Target, pyridoxamine 5'-phosphate oxidase from Actinomycetes: MREREKFLAEPRIATLAVRREGDAGPFTVPIWYHYEPGGDPWIVTYQKSRKSRLIELAGRFTLMVERVEPTLRHVSVEGPAEREDATWEQLRGIATRYMGEEGGRRFVEENWSSPEGQVLYRLRPERWVGQDVGALPGMRVAR

Starting nanobody, numbered sequentially along the chain: QVQLQESGGGLVQAGGSLRLSCAASGNVDGIDYTGWYRQAPGKEREFVAAILIDDIIKYADSVKGRFTISRDNAKNTVYLQMNSLKPEDTAVYYCASNQLIYWGQGTQVTVSS

Modelled complex:
């Protein structure tokens, strides 16, 4: 199992990056993602969201995760997006990943009305970029 | 880069009303829902109400019938109208968005008996 896959397997807050229309820089937001090593990462979002519209137009997106402690590390993965209908199992699964079993169940009840209001985008990895630069005790980075 | 800013908290007598506002700024196009949470001293933060991007509204049982959530998309602002306030409603009220990743700094609501 590759170290970048182990890193992505932990529930980290990712940066989603998607190309915007025209000459604008990329659209970026933090987002939850699901990932198991050996598989493809995926995200869920509201079908009516700007995230969804931009992913549909671009046909691809990037997820990037990072940490500062115990070592400075970053991993980015980019590739084509494949649209899928979200299921309650998938929605519960990603909420459980970030909130735990009980917290995830409450999150789903409080924040999601139906799977049909959501869309799942699976990222097919084409490019991985990442590095672990080790502990940098002199670096001052806000957390 | 979304910033959420709550306002409208304060001190009110039991039975009174307050209206909280959650104004969003920055990359507001990235917001896909807004929820209100509250935290009383010594207690865990708890859900109050949410308005989803598709305008579906959800309330905690403890506030149903007393609180009303609404949205003004032109102002990028979500409101929580709180009527028939009780001392048990005393808490810091937070707005949150996007899988609970974006949070405001909170506004204090104190309901005196």
């Amino acid at each position: 199992m590759r170290e970048r896959e182990k890193f992505l397997a932990e529930p980290r807050i990712a940066t989603l990056a998607v190309r915007r229309e025209g000459d604008a820089g990329p659209f970026t937001v933090p987002i939850w993602y699901h990932y198991e090593p050996g598989g493809d990462p995926w995200i869920v979002t509201y079908q009516k969201s700007r995230k969804s519209r931009l992913i549909e137009l671009a046909g691809r997106f990037t997820l990037m995760v990072e940490r500062v402690e115990p070592t400075l590390r970053h991993v980015s993965v980019e590739g084509p997006a494949e649209r899928e209908d979200a299921t309650w199992e998938q929605l519960r699964g990603i909420a459980t990943r970030y909130m735990g079993e009980e917290g995830g169940r409450r999150f789903v009840e409080e924040n999601w009305s139906s799977p049909e209001g959501q869309v799942l985008y699976r990222l097919r990895p084409e490019r991985w970029v990442g590095q672990d630069v080790g502990a940098l005790p002199g670096m001052r980075v806000a957390r | 880069q979304v910033q959420l800013q709550e306002s409208g908290g304060g001190l009110v007598q039991a039975g009174g009303s307050l209206r909280l506002s959650c104004a969003a700024s920055g990359n507001v196009d990235g917001i896909d829902y807004t929820g209100w949470y509250r935290q009383a001293p010594g207690k865990e933060r708890e859900f109050v109400a949410a308005i989803l991007i598709d305008d579906i509204i959800k309330y905690a049982d403890s506030v149903k019938g007393r609180f009303t959530i609404s949205r003004d998309n032109a102002k990028n602002t979500v409101y929580l109208q709180m009527n028939s306030l009780k001392p048990e409603d005393t808490a810091v009220y937070y707005c949150a968005s996007n899988q609970l990743i974006y949070w405001g700094q909170g506004t204090q609501v104190t309901v005196s008996s």

All structures and outcomes here were predicted by computation, and none was measured in the lab.

## Step 1: G30->I

G30->I in CDR1 left the ranking about level. The glycine's backbone had hydrogen-bonded to target K51, whereas isoleucine lay against target F27 and V29. Binder Q99 gained a backbone hydrogen bond to target W32, but binder N27 lost its bond to target T28. The gains and losses may have cancelled, and the starting sequence remained the working design.

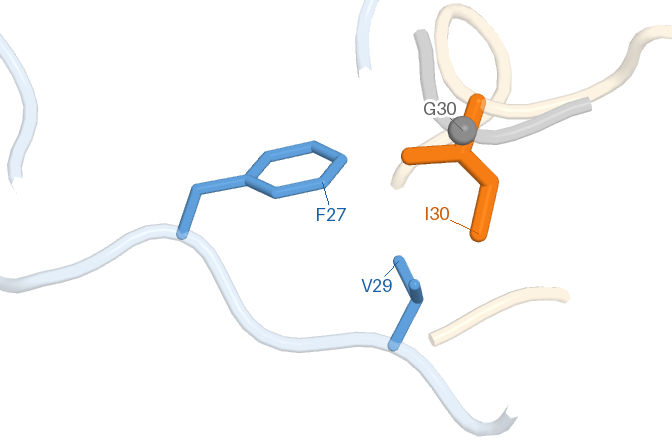
G30->I beside target F27 and V29, with the old side chain gray, the new one orange and the target blue. The close-ups each come from a single predicted structure, whose polar contacts are dashed; the text follows the consensus of the predictions, so the two can differ.

## Step 2: T34->V, I56->T, I57->T, L100->G

Combining T34->V (CDR1), I56->T and I57->T (CDR2) and L100->G (CDR3) gave a far poorer predicted binder, with no reliable placement on the target. Binder T34 and I57 had made no lasting contacts, while I56 had touched target S113 and L100 had rested on target F107. Removing the leucine's hydrophobic contact was a plausible cause, though it was not tested alone.

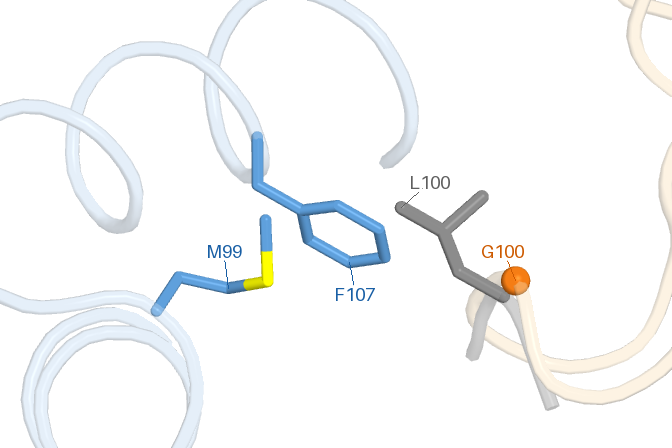
L100->G with target M99 and F107.

## Step 3: I56->S

I56->S in CDR2 ranked better and became the working design. Serine only grazed target S113, where isoleucine had made firmer contact. However, binder I53 and D54 now reached target K48, and binder D32 hydrogen-bonded to target T45. A smaller, polar side chain may have let the neighboring loop residues settle more favorably.

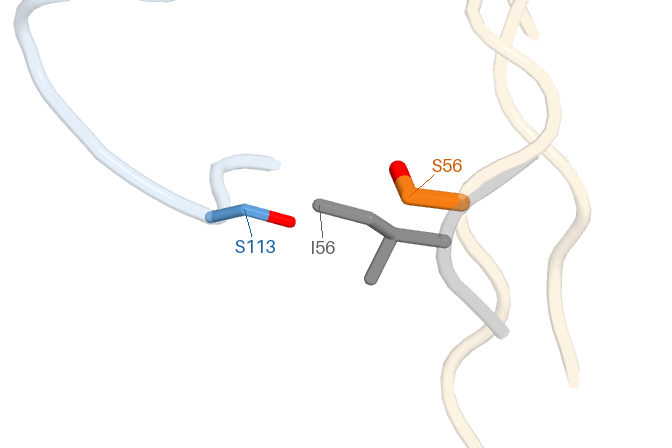
I56->S next to target S113.

## Step 4: Y33->R

With Y33->R in CDR1, predicted binding was essentially unchanged, and the edit was not kept. Arginine, like tyrosine, lay against target N111 and hydrogen-bonded to it, so either long polar side chain seemed able to do this job. Binder I101 lost contact with target W32 at no evident cost.

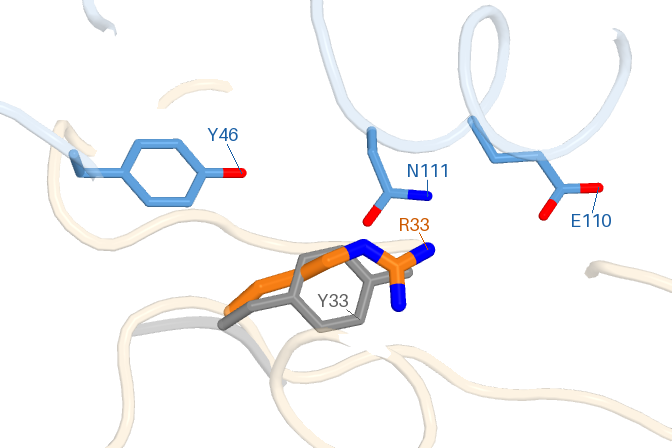
Y33->R among target Y46, E110 and N111.

## Step 5: G30->Q, D32->G, Y33->S, L100->T

The CDR1 edits G30->Q, D32->G and Y33->S, together with L100->T in CDR3, underperformed badly in silico. No convincing complex emerged. Binder G30 had been only lightly engaged, but D32 had formed a salt bridge with target K51 and contacted T45 and Y46. Binder Y33 had held target N111, and L100 had met target F107. Shortening those side chains together probably removed too much support.

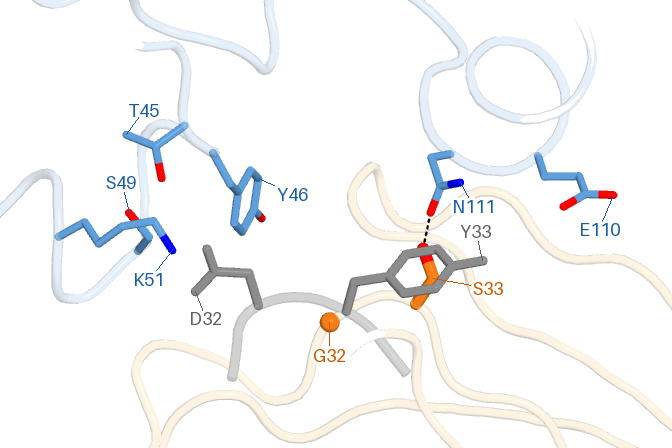
Y33->S and D32->G with target T45, Y46, S49, K51, E110 and N111.

## Step 6: Y33->R, L52->K, S56->T, Y102->E

Y33->R (CDR1), L52->K and S56->T (CDR2) and Y102->E (CDR3) outperformed the working design in silico, and all were carried forward. Lysine kept the leucine's contact with target Y46, also reached N111, and donated a hydrogen bond to the E110 backbone. The other edited positions kept their target partners: N111 for R33, a faint touch of S113 for T56, and P30 for E102. Binder D54 moved from target K48 to Y46.

Added positive charge near the acidic target E109 and E110 may have helped, although Y33->R alone had made no difference.

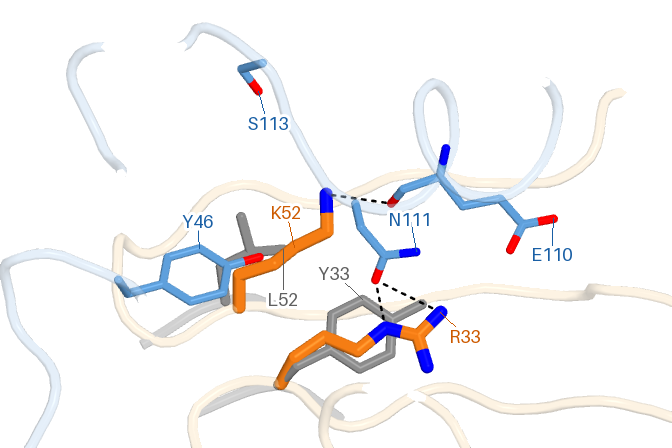
Y33->R and L52->K near target Y46, E110, N111 and S113.

## Step 7: G30->V, K52->R, I53->V, N98->Y

A variant with G30->V (CDR1), K52->R and I53->V (CDR2) and N98->Y (CDR3) was predicted to bind far worse, and its position on the target was uncertain. Binder I53 had covered target Y46 and K48, beside K52, while G30 had bonded to target K51. Binder N98 had only brushed target K51, F107 and N111. Extra bulk at 52 or 98 could have crowded the interface, but the effects could not be separated.

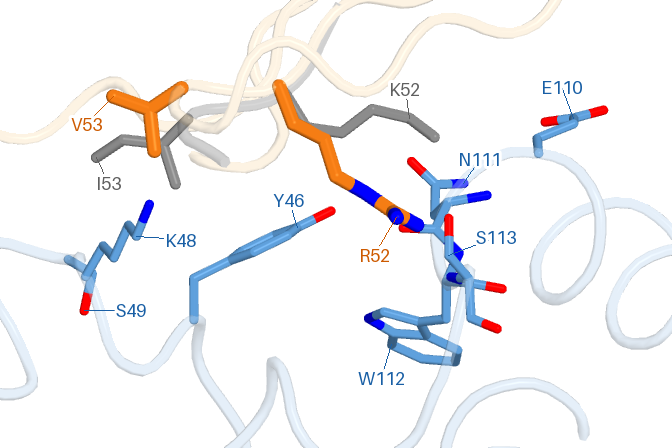
K52->R and I53->V laid onto the earlier design's pose, with target Y46, K48, S49 and E110 to S113.

## Step 8: E102->Y

Reverting CDR3 with E102->Y made no real difference to the ranking, so glutamate stayed. Both side chains lay against target P30, although with tyrosine binder K52 no longer touched target N111. This suggested that Y102->E had contributed little in step 6.

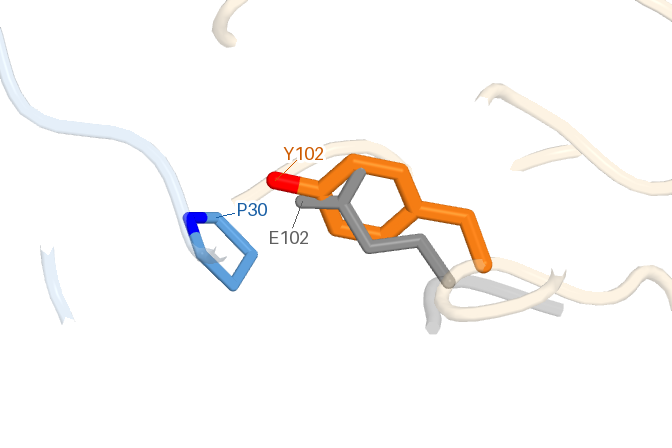
E102->Y beside target P30.

## Step 9: K52->L, D55->G, Q99->N, L100->P

K52->L and D55->G in CDR2, plus Q99->N and L100->P in CDR3, ranked far worse. Leucine 52 retained only target Y46, and position 55 had no stable contact either way. The shorter N99 touched target W32 and F107 but lost the glutamine's hydrogen bond to the W32 backbone. Proline 100 gave up target F107, binder I101 left target I13 and I31, and binder D54 left target Y46. Proline restricts the backbone and may have distorted CDR3.

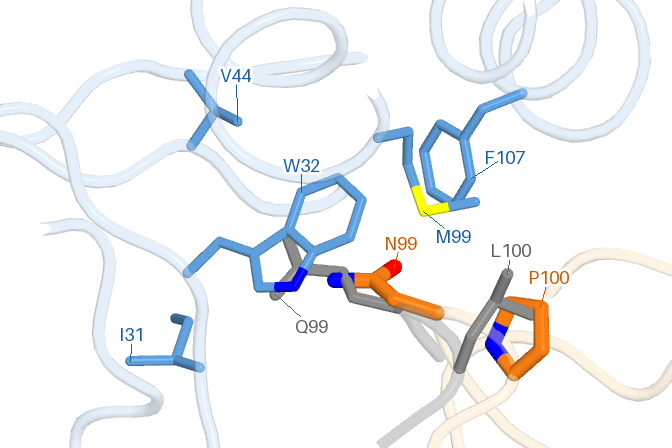
Q99->N and L100->P with target I31, W32, V44, M99 and F107.

## Step 10: T56->Y, K58->D

The CDR2 pair T56->Y and K58->D made a poorer predicted binder. Tyrosine lost the threonine's slight contact with target S113 and found no replacement. Aspartate stayed against target E110, as lysine had, but now put like charges together. Repulsion was a reasonable explanation, though bulk at 56 could also have contributed.

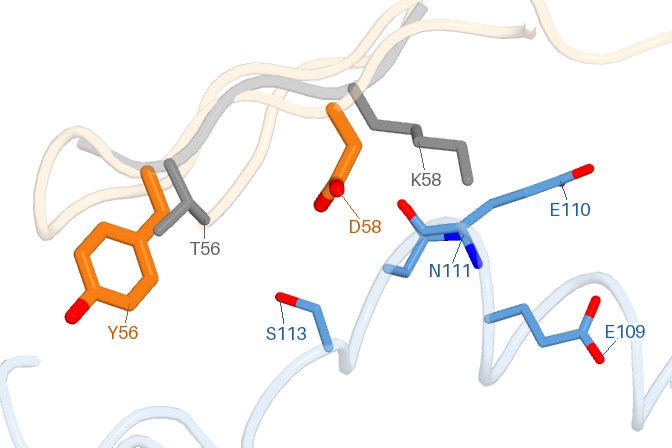
K58->D and T56->Y near target E109, E110, N111 and S113.

## Step 11: N27->E, K52->Q, I53->S, Q99->M

Predicted binding fell sharply with N27->E (CDR1), K52->Q and I53->S (CDR2) and Q99->M (CDR3). The variant had no dependable binding orientation. Binder N27, K52 and Q99 had hydrogen-bonded to the target backbone at T28, E110 and W32, respectively. Methionine's side chain cannot donate such a bond, and serine offers little of the hydrophobic surface that I53 had presented to target Y46 and K48. Several losses may have added up.

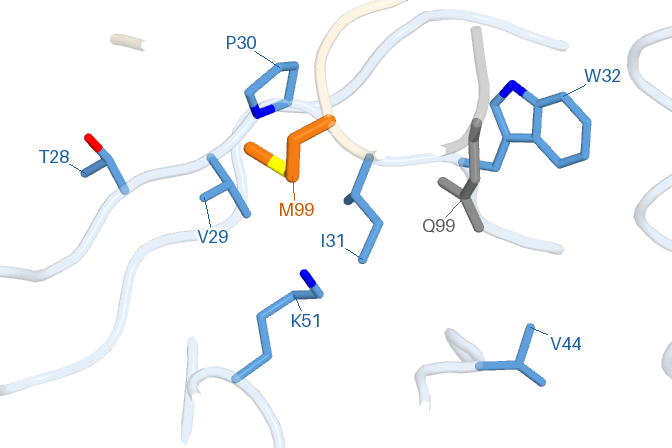
Q99->M laid onto the earlier design's pose, with target T28 to W32, V44 and K51.

## Step 12: D29->L, K52->Y

D29->L in CDR1 with K52->Y in CDR2 ranked much worse, and the binder could not be placed with confidence. Leucine removed a negative charge that had sat against target R50. Tyrosine put a rigid ring where flexible lysine had fitted among target Y46, E110 and N111. Either could have been responsible.

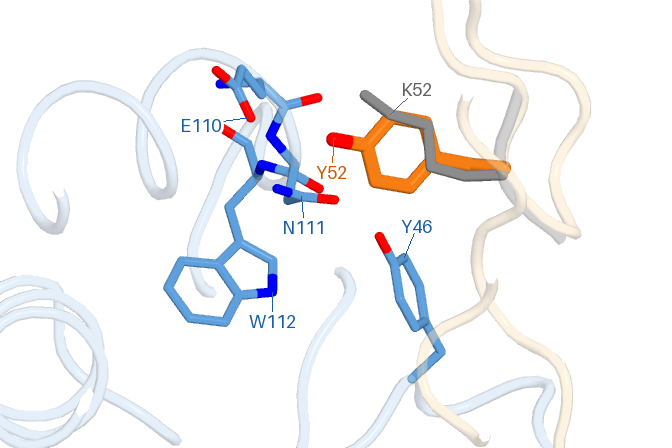
K52->Y laid onto the earlier design's pose, with target Y46, E110, N111 and W112.

## Step 13: A50->H

A50->H in CDR2 was predicted to bind worse. Alanine had scarcely reached target E110, whereas histidine hydrogen-bonded to its backbone. Binder Y37 and D54 gained hydrogen bonds to target N111 and Y46, and binder D32 met target S49. However, binder R33 and K52 no longer nestled against target N111. The larger ring may have disturbed a close fit that mattered more than the new bonds.

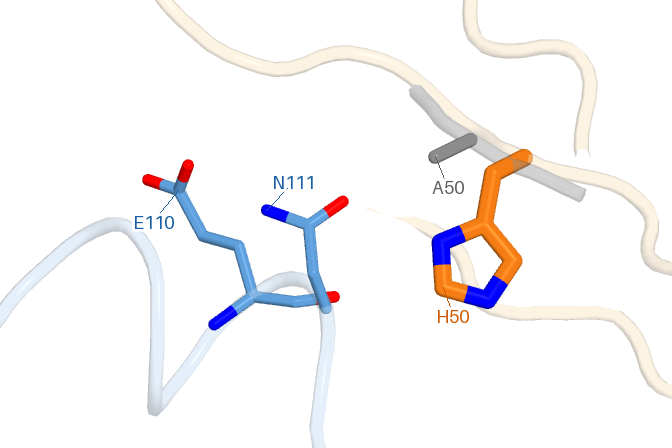
A50->H beside target E110 and N111.

## Step 14: K52->A, E102->N

K52->A (CDR2) with E102->N (CDR3) yielded a better predicted binder, which became the working design. Alanine kept only the contact with target Y46, and binder R33 took over the hydrogen bond to the target E110 backbone. Asparagine 102 drew back to the edge of target P30. Trimming lysine may have given the neighboring arginine room, although neither edit was tried alone.

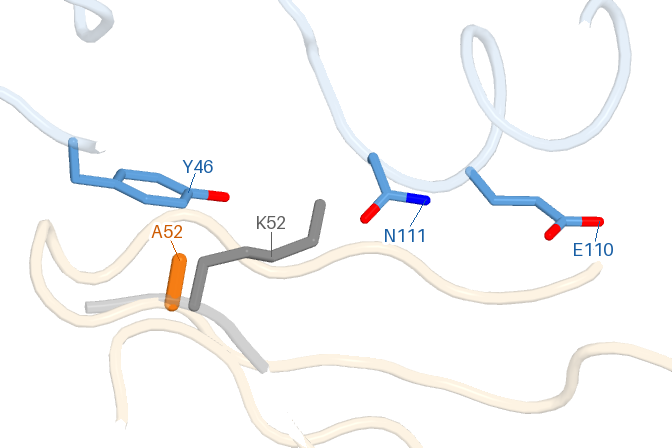
K52->A with target Y46, E110 and N111.

## Step 15: D29->E, G30->P, D32->E, D54->T

D29->E, G30->P and D32->E in CDR1, with D54->T in CDR2, underperformed by a wide margin in silico. E29 formed salt bridges with target R50 and R53, E32 kept the one to target K51, and T54 stayed on target Y46. Binder N98 also gained a bond to the target P30 backbone. Yet hydrogen bonds disappeared between binder 30 and target K51, binder 32 and target T45, and binder N27 and target T28. Proline and the longer acids may have pulled CDR1 out of alignment.

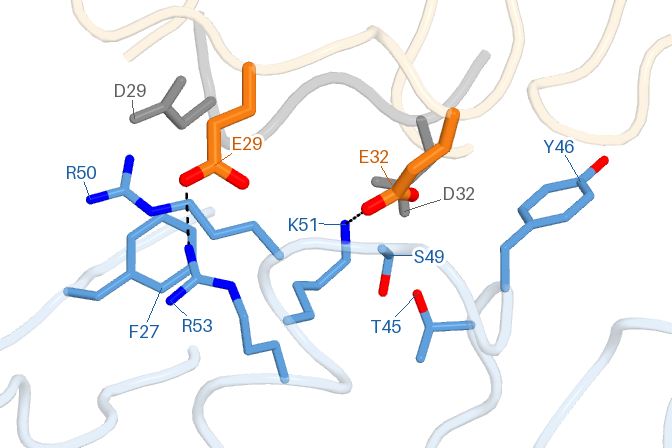
D32->E and D29->E with target F27, T45, Y46, S49, R50, K51 and R53.

## What the predictions favored

The best design came from step 14. It carried Y33->R, L52->A, I56->T and Y102->N, had a confidently predicted interface, and ranked far better than the start.

Final sequence: QVQLQESGGGLVQAGGSLRLSCAASGNVDGIDRTGWYRQAPGKEREFVAAIAIDDTIKYADSVKGRFTISRDNAKNTVYLQMNSLKPEDTAVYYCASNQLINWGQGTQVTVSS

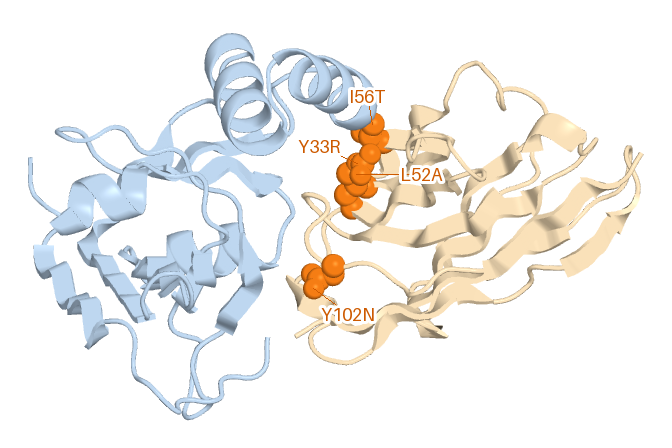
The final complex, with the target pale blue, the binder pale orange and side chains that differ from the start as orange spheres.

The predictions favored a hydrophobic CDR3, with binder L100 against target M99 and F107, and I101 against target I13, P30, I31 and W32. Hydrogen bonds from binder N27 and Q99 to the target backbone flanked this patch. Charges were complementary: binder D29 and D32 faced target R50 and K51, while binder R33 and K58 engaged target E109 to W112. Binder A52, I53 and D54 covered target Y46.

Small side chains suited binder positions 50, 52 and 56, though lysine also served at 52, and position 102 was tolerant. The results argued against histidine at 50 and, less firmly because those edits came in groups, against an acid at 58, proline at 30 or 100, and shortening D32 or L100. Extra hydrogen bonds or salt bridges did not improve predicted binding when existing contacts were lost along the way.